Q: The target is a TIGR00288 family NYN domain-containing protein, with this sequence: MAVLDALKGAFAKKSERNIACFVDGPNIMRKELGIDLDKVKKKLMKYGRIKVAKVFLDQFASDKLIEAVANQGFEVVIVPSDVDVAMAVDATQFVFNDKIDVIAIVSRDSDFKPVLAKAKEYGKETIVAATEPDFSAALKNSADIVIDVRE

The starting design is a 72-residue minibinder: QNYGARYTPEEIAAATDNLAVIAENTRDPDERAFFAEQVRRGRLALRDGDQALFDDVWRQFKRVLFGAPPNQ

Folding the sequences together gives this model.
């Protein structure tokens, strides 16, 4: 009986979970989408504490955008090459971090489906957050939690 | 091209370090061997400034992450 109670106690600590959050800047940080990173953070914080927060941007990101992202508490990662691959590799290595419980992908792009699959294979909870249009159904179906960041 | 290199040395180094974490923690022995080879190739690409080699490292990682067998 005490062993079952200890196991239930371990599973009940969702509010103490640590989130690693990865934002696909070229895909999601578009003027027409009206994305507010502070709102994204608030929605994610309902599922735990954000311990890692990275926004991946290409080399054409304006200084104003970079400054705004940094001021919102995100690490800015400038990728002169393929943002999708760099982000996928970075996020996947966090799947193996014992201090991270939740992998959150902020993108509409189904190219991140394999990251979610790997996270699930290693027992991590998965979140995908984005908005329409073009929010991939394949990506949404691969995550434990789907968040629409616009409302 | 070499004049307009796609990858900075810092990017190659960071990516290769991330691949090393993946290789060290992958349980499937065929996947682990595959990722370890990509780490070796990434280190060579960093040493030599070899843009084409690193581009292939990225392509192979993406292919296998998407479920292709590592020995194709």
């Amino acid at each position: 009986m005490a062993v079952l109670d200890a196991l239930k106690g371990a599973f009940a600590k969702k509010s103490e979970r640590n989130i690693a959050c990865f934002v696909d800047g070229p895909n999601i940080m578009r003027k027409e989408l009206g994305i507010d990173l502070d709102k994204v953070k608030k929605k994610l914080m309902k599922y735990g504490r954000i311990k890692v927060a990275k926004v991946f941007l290409d080399q054409f990101a304006s200084d104003k955008l970079i400054e705004a992202v940094a001021n919102q508490g995100f690490e800015v990662v400038i990728v002169p090459s393929d943002v999708d691959v760099a982000m996928a590799v970075d996020a996947t290595q966090f799947v193996f971090n014992d201090k991270i419980d939740v992998i959150a992908i902020v993108s509409r792009d189904s190219d991140f489906k394999p990251v979610l699959a790997k996270a699930k294979e290693y027992g991590k909870e998965t979140i995908v957050a984005a908005t329409e249009p073009d929010f991939s159904a394949a990506l949404k179906n691969s995550a434990d939690i789907v968040i629409d960041v616009r409302e | 091209q070499n004049y307009g290199a796609r990858y900075t040395p810092e990017e190659i180094a960071a990516a290769t370090d991330n691949l090393a974490v993946i290789a060290e923690n992958t349980r499937d022995p065929d996947e682990r061997a595959f990722f370890a080879e990509q780490v070796r190739r990434g280190r060579l690409a960093l040493r030599d400034g070899d843009q084409a080699l690193f581009d292939d490292v990225w392509r192979q990682f993406k292919r296998v992450l998407f479920g292709a067998p590592p020995n194709q």

Where do the two meet?

A: The site centres on a target helix bearing Val85, Val89, Thr92, Gln93 and Phe96. A strand and loop, Ile78 to Asp82, precede it, and Lys118, Glu121 and Tyr122 lie nearby. All structures and outcomes here are computed predictions, with no binding measurements behind them.

Q: What does isoleucine in place of the binder's Asn25 do?

A: Asn25, in helix 1, rests against the target's Phe96. The edit is predicted to impair binding. No reliable pose emerges, so contacts cannot explain why.

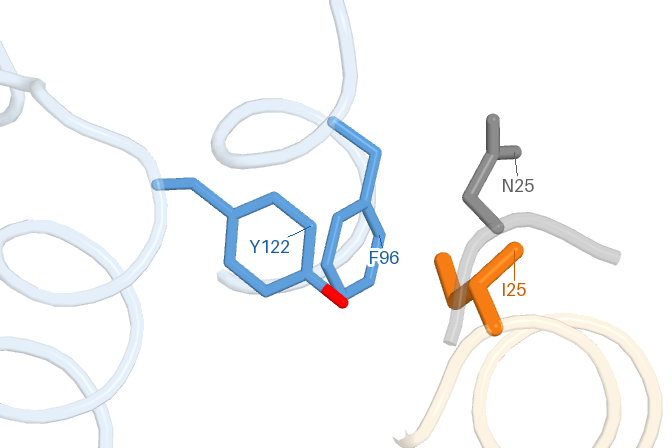
Isoleucine (orange) in place of Asn25 (gray), with the target's Phe96 and Tyr122 in blue. In every panel, a dashed line is a polar contact in that particular model; only those that persist from model to model count as bonds in the text.

Q: And methionine in place of Arg27?

A: This loop arginine forms a salt bridge with the target's Glu121 and meets Tyr122 through packing and a backbone hydrogen bond. The edit is predicted to be harmless, but is not kept. Only the salt bridge disappears, suggesting it contributes little.

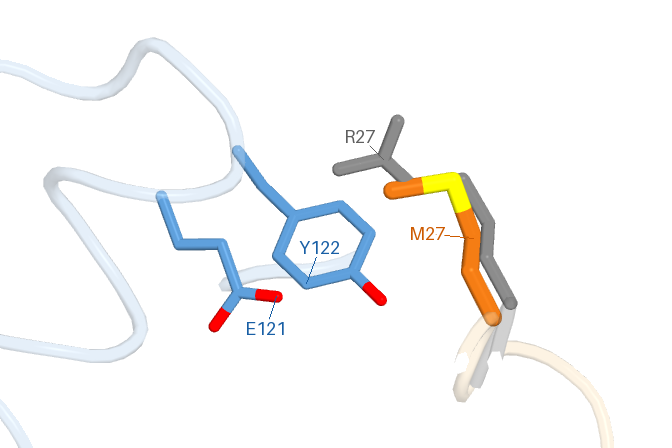
Methionine in place of Arg27, with target Glu121 and Tyr122.

Q: What about phenylalanine in place of Ile22?

A: Ile22, in helix 1, nestles against the target's Thr92, Gln93 and Phe96. This variant is less likely to bind, by the model. Its placement is uncertain; the ring may be too bulky here.

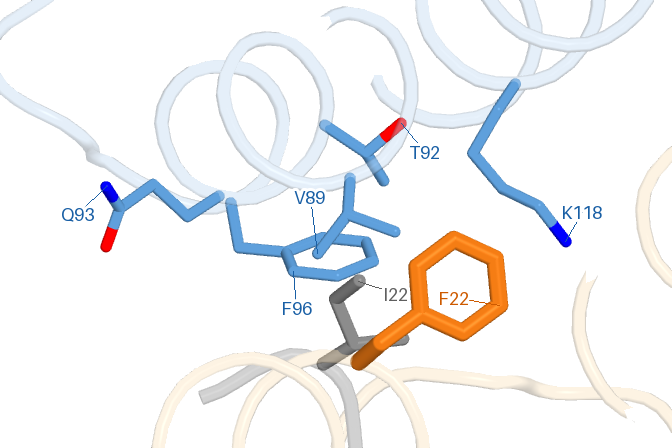
Phenylalanine in place of Ile22, with target Thr92, Gln93 and Phe96.

Q: Alanine in place of Asn18?

A: Asn18, also in helix 1, touches the target's Val89 and Gln93. Alanine is inferior by the score. It yields no dependable pose, though a methyl group may be too short to preserve those contacts.

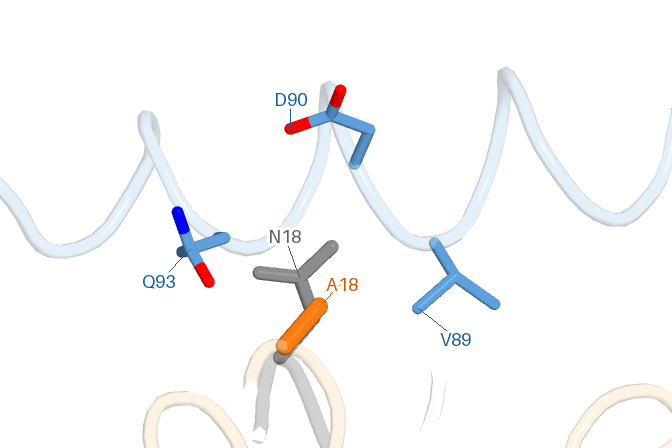
Alanine in place of Asn18, with target Val89, Asp90 and Gln93.

Q: And tryptophan in place of Asn18?

A: Replacing the same neighbour of target Val89 and Gln93, tryptophan is expected to reduce affinity. The binder again cannot be placed with confidence, so added bulk seems no answer either.

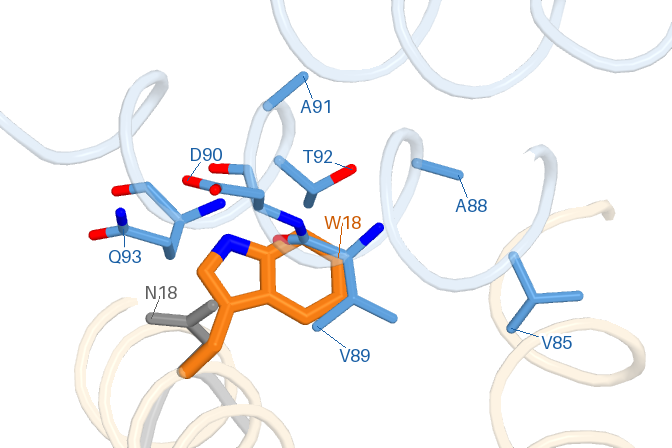
Tryptophan in place of Asn18, laid onto the earlier design's pose, with target Val89, Asp90 and Gln93.

Q: How does leucine in place of Thr26 fare?

A: This loop threonine only grazes the target's Phe96 and Tyr122. Leucine is predicted to improve binding greatly, and joins the working design. It settles against both rings and target Lys118, probably filling a hydrophobic space that the shorter, more polar threonine leaves open.

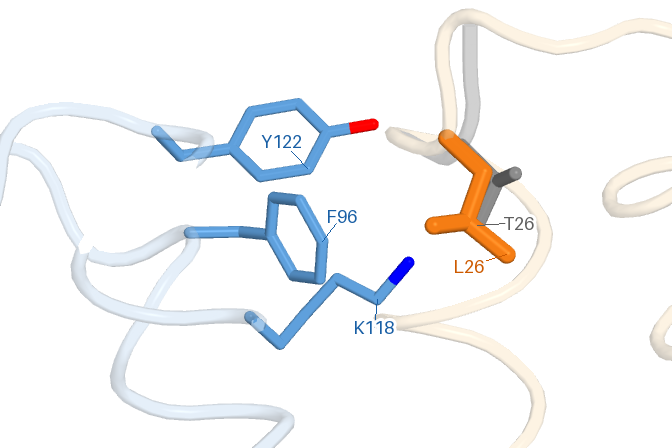
Leucine in place of Thr26, with target Phe96, Lys118 and Tyr122.

Q: Then glutamine in place of Leu26?

A: Leu26 sits against the target's Phe96, Lys118 and Tyr122. The edit is predicted to be harmful, so leucine stays. Glutamine merely brushes those residues, suggesting that the patch needs a nonpolar side chain as well as reach.

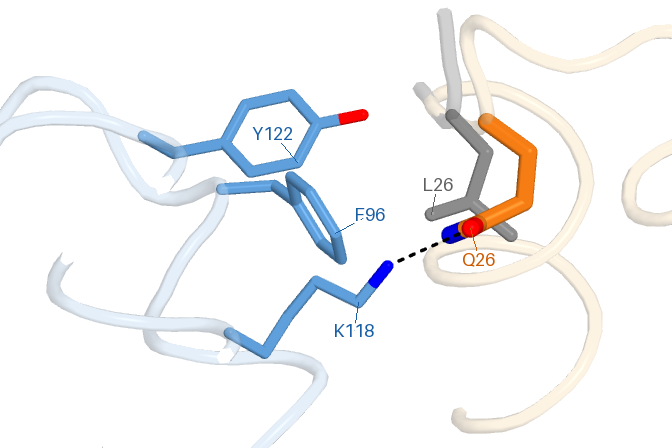
Glutamine in place of Leu26, with target Phe96, Lys118 and Tyr122.

Q: What about glutamine in place of Glu11?

A: Glu11, in helix 1, hydrogen-bonds to the target's Ser81. Glutamine is expected to enhance affinity and is carried forward. It bonds instead to the backbone of target Ile78, plausibly because an amide can donate a hydrogen bond where a carboxylate cannot.

Other contacts shift too. The binder's Tyr7 trades packing against target Ser81 for a hydrogen bond to its backbone and contact with Val79 and Pro80, while the binder's Phe66 leaves target Ala88 and Pro114.

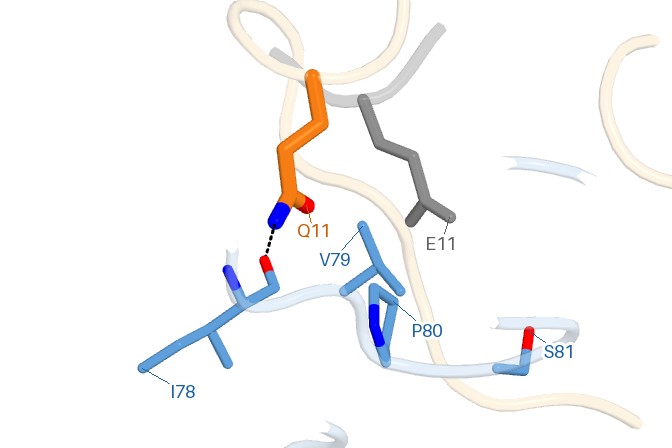
Glutamine in place of Glu11, with target Ile78, Val79, Pro80 and Ser81.

Q: Valine in place of Phe61?

A: In the working design, Phe61 of helix 3 hardly reaches the target's Val85. Valine is superior by the score and is kept. It fits against Val85, while the binder's Lys62 gains a salt bridge to target Asp84 and Phe66 regains target Ala88. The smaller side chain may let helix 3 seat more snugly.

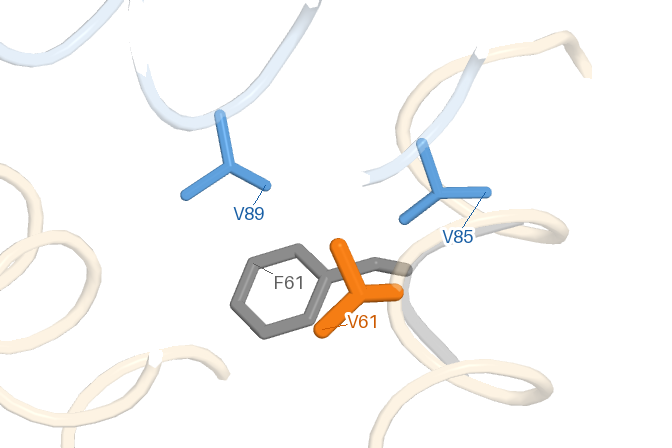
Valine in place of Phe61, with target Val85 and Val89.

Q: What happens with leucine in place of Asn18?

A: Asn18 now leans on the target's Gln93 alone. Leucine is predicted to impair binding. It reaches target Val89, Asp90 and Gln93, and the binder's Arg6 gains a hydrogen bond to target Ser81 and a salt bridge to Asp82. However, the binder's Ala5, Ile22 and Leu26 lose target Pro80, Gln93 and Tyr122, respectively. Those losses may outweigh the gains.

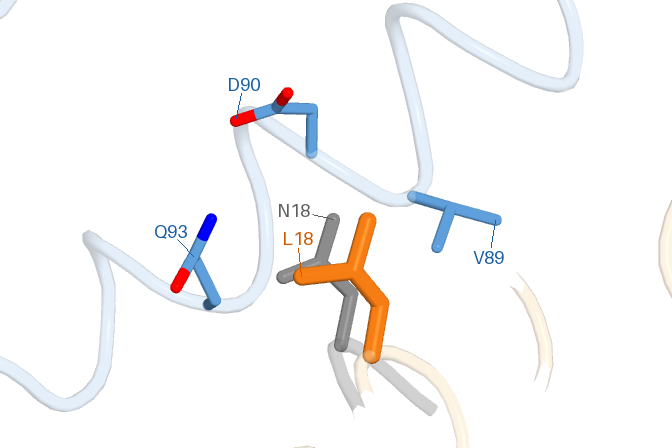
Leucine in place of Asn18, with target Val89, Asp90 and Gln93.

Q: And lysine in place of Glu31?

A: Glu31, in helix 2, forms a salt bridge with the target's Lys118. By the model, this variant is less likely to bind. Lys31 finds no stable partner and Leu26 loses target Tyr122, although the binder's Val21 gains target Phe96. The likely cause is that like charges replace an attractive pair.

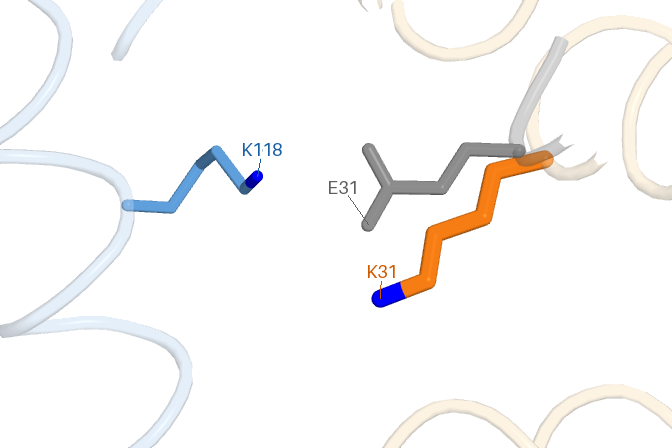
Lysine in place of Glu31, with target Lys118.

Q: Leucine in place of Asn25?

A: Asn25 still rests on the target's Phe96. Leucine is expected to reduce affinity sharply. It keeps that contact, but neighbouring Leu26 parts from target Tyr122. That may contribute, though the contacts do not explain the size of the drop.

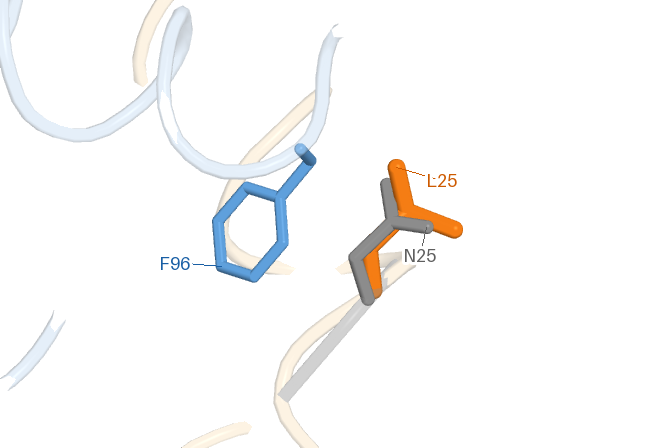
Leucine in place of Asn25, with target Phe96.

Q: How about phenylalanine in place of Leu65?

A: Leu65, in helix 3, makes only glancing contact with the target's Ala88, Val89 and Pro114. The variant is about level by the score, so leucine stays. The ring lies against target Ala88 and Thr92, while the binder's Ala5 loses target Pro80, perhaps an even trade.

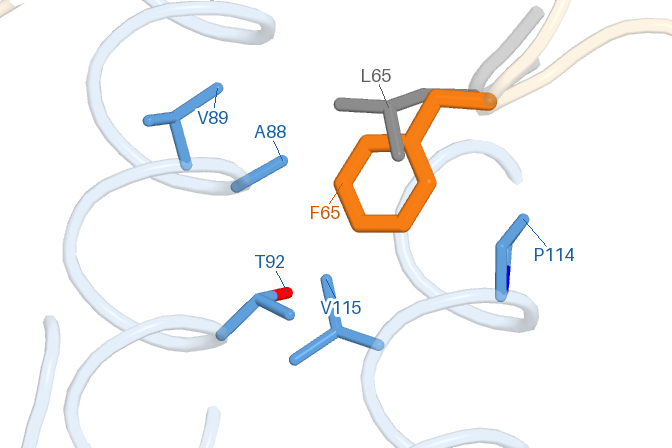
Phenylalanine in place of Leu65, with target Ala88, Val89, Thr92 and Pro114.

Q: Valine in place of Asn18?

A: The asparagine's partner is the target's Gln93. Valine is predicted to be harmful. It touches target Val89 and Gln93, but the binder's Ile22 loses Gln93 and Leu26 loses target Tyr122. As with leucine, a hydrophobic group here seems to disturb packing further along the binder.

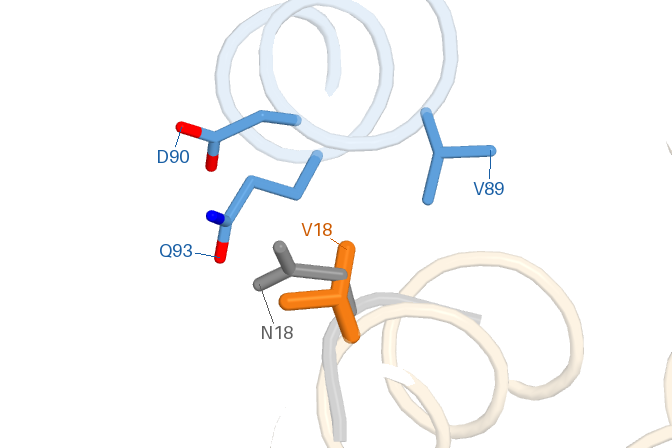
Valine in place of Asn18, with target Val89, Asp90 and Gln93.

Q: What does aspartate in place of Asn25 do?

A: It puts a charge where a neutral amide meets the target's Phe96. The variant is inferior by the score. That contact persists and the binder's Arg27 gains a hydrogen bond to the backbone of target Glu121, but Lys62 loses its salt bridge to target Asp84. Taken with isoleucine and leucine, this suggests a preference for a neutral, polar side chain.

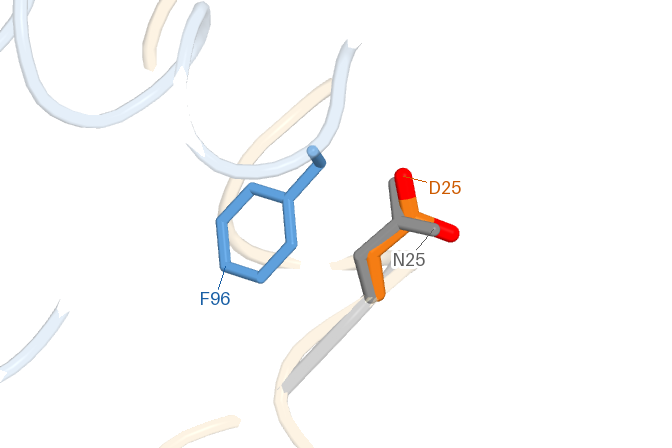
Aspartate in place of Asn25, with target Phe96.

Q: And tryptophan in place of Leu19?

A: Leu19, in helix 1, contacts the target's Val89. Tryptophan is predicted to impair binding severely. It still meets Val89, and the binder's Gln11 gains target Pro80, but Asn18, Leu26 and Lys62 lose target Gln93, Tyr122 and Asp84, respectively. The large ring may lever the binder out of position.

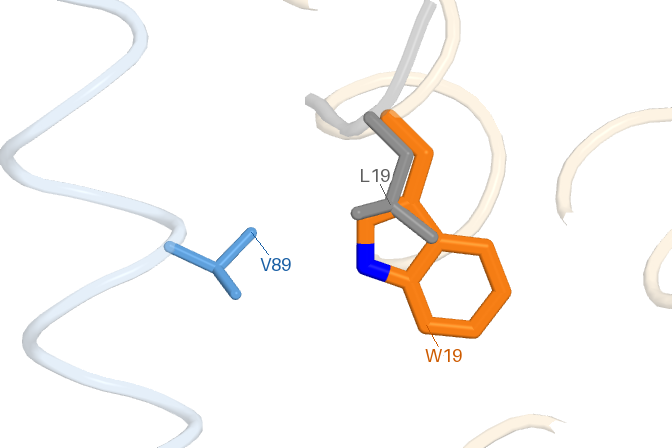
Tryptophan in place of Leu19, with target Val89.

Q: Which design comes out best overall?

A: The one with glutamine in place of Glu11, leucine in place of Thr26 and valine in place of Phe61. By the model, it is far more likely to bind than the start, and its interface is predicted with confidence.

Its sequence is: QNYGARYTPEQIAAATDNLAVIAENLRDPDERAFFAEQVRRGRLALRDGDQALFDDVWRQVKRVLFGAPPNQ

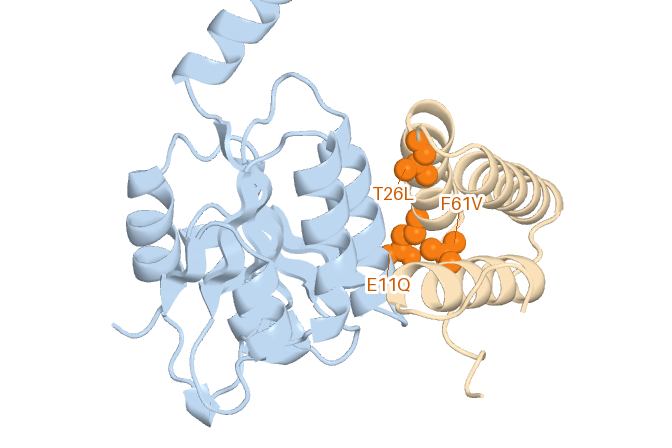
The whole final complex, with the target pale blue, the binder pale orange and the side chains that differ from the start as orange spheres.

Q: So what does this target want from a binder?

A: The predictions favor well-fitted hydrophobic side chains along the target's helix: Leu19 against Val89, Ile22 against the stretch from Val89 to Phe96, and compact Val61 against Val85. The largest predicted gain comes from Leu26 among the target's Phe96, Lys118 and Tyr122. The binder's Trp58 and Phe66 also cover the area around target Val85, though no variant tests them.

Around that core, they favor Gln11 bonding to the backbone of target Ile78, an acidic residue at 31 facing target Lys118, and asparagine at 18 and 25. They disfavor large rings at binder positions 19 and 22, hydrophobic replacements at 18 and 25, a negative charge at 25, a polar side chain at 26 and a positive charge at 31.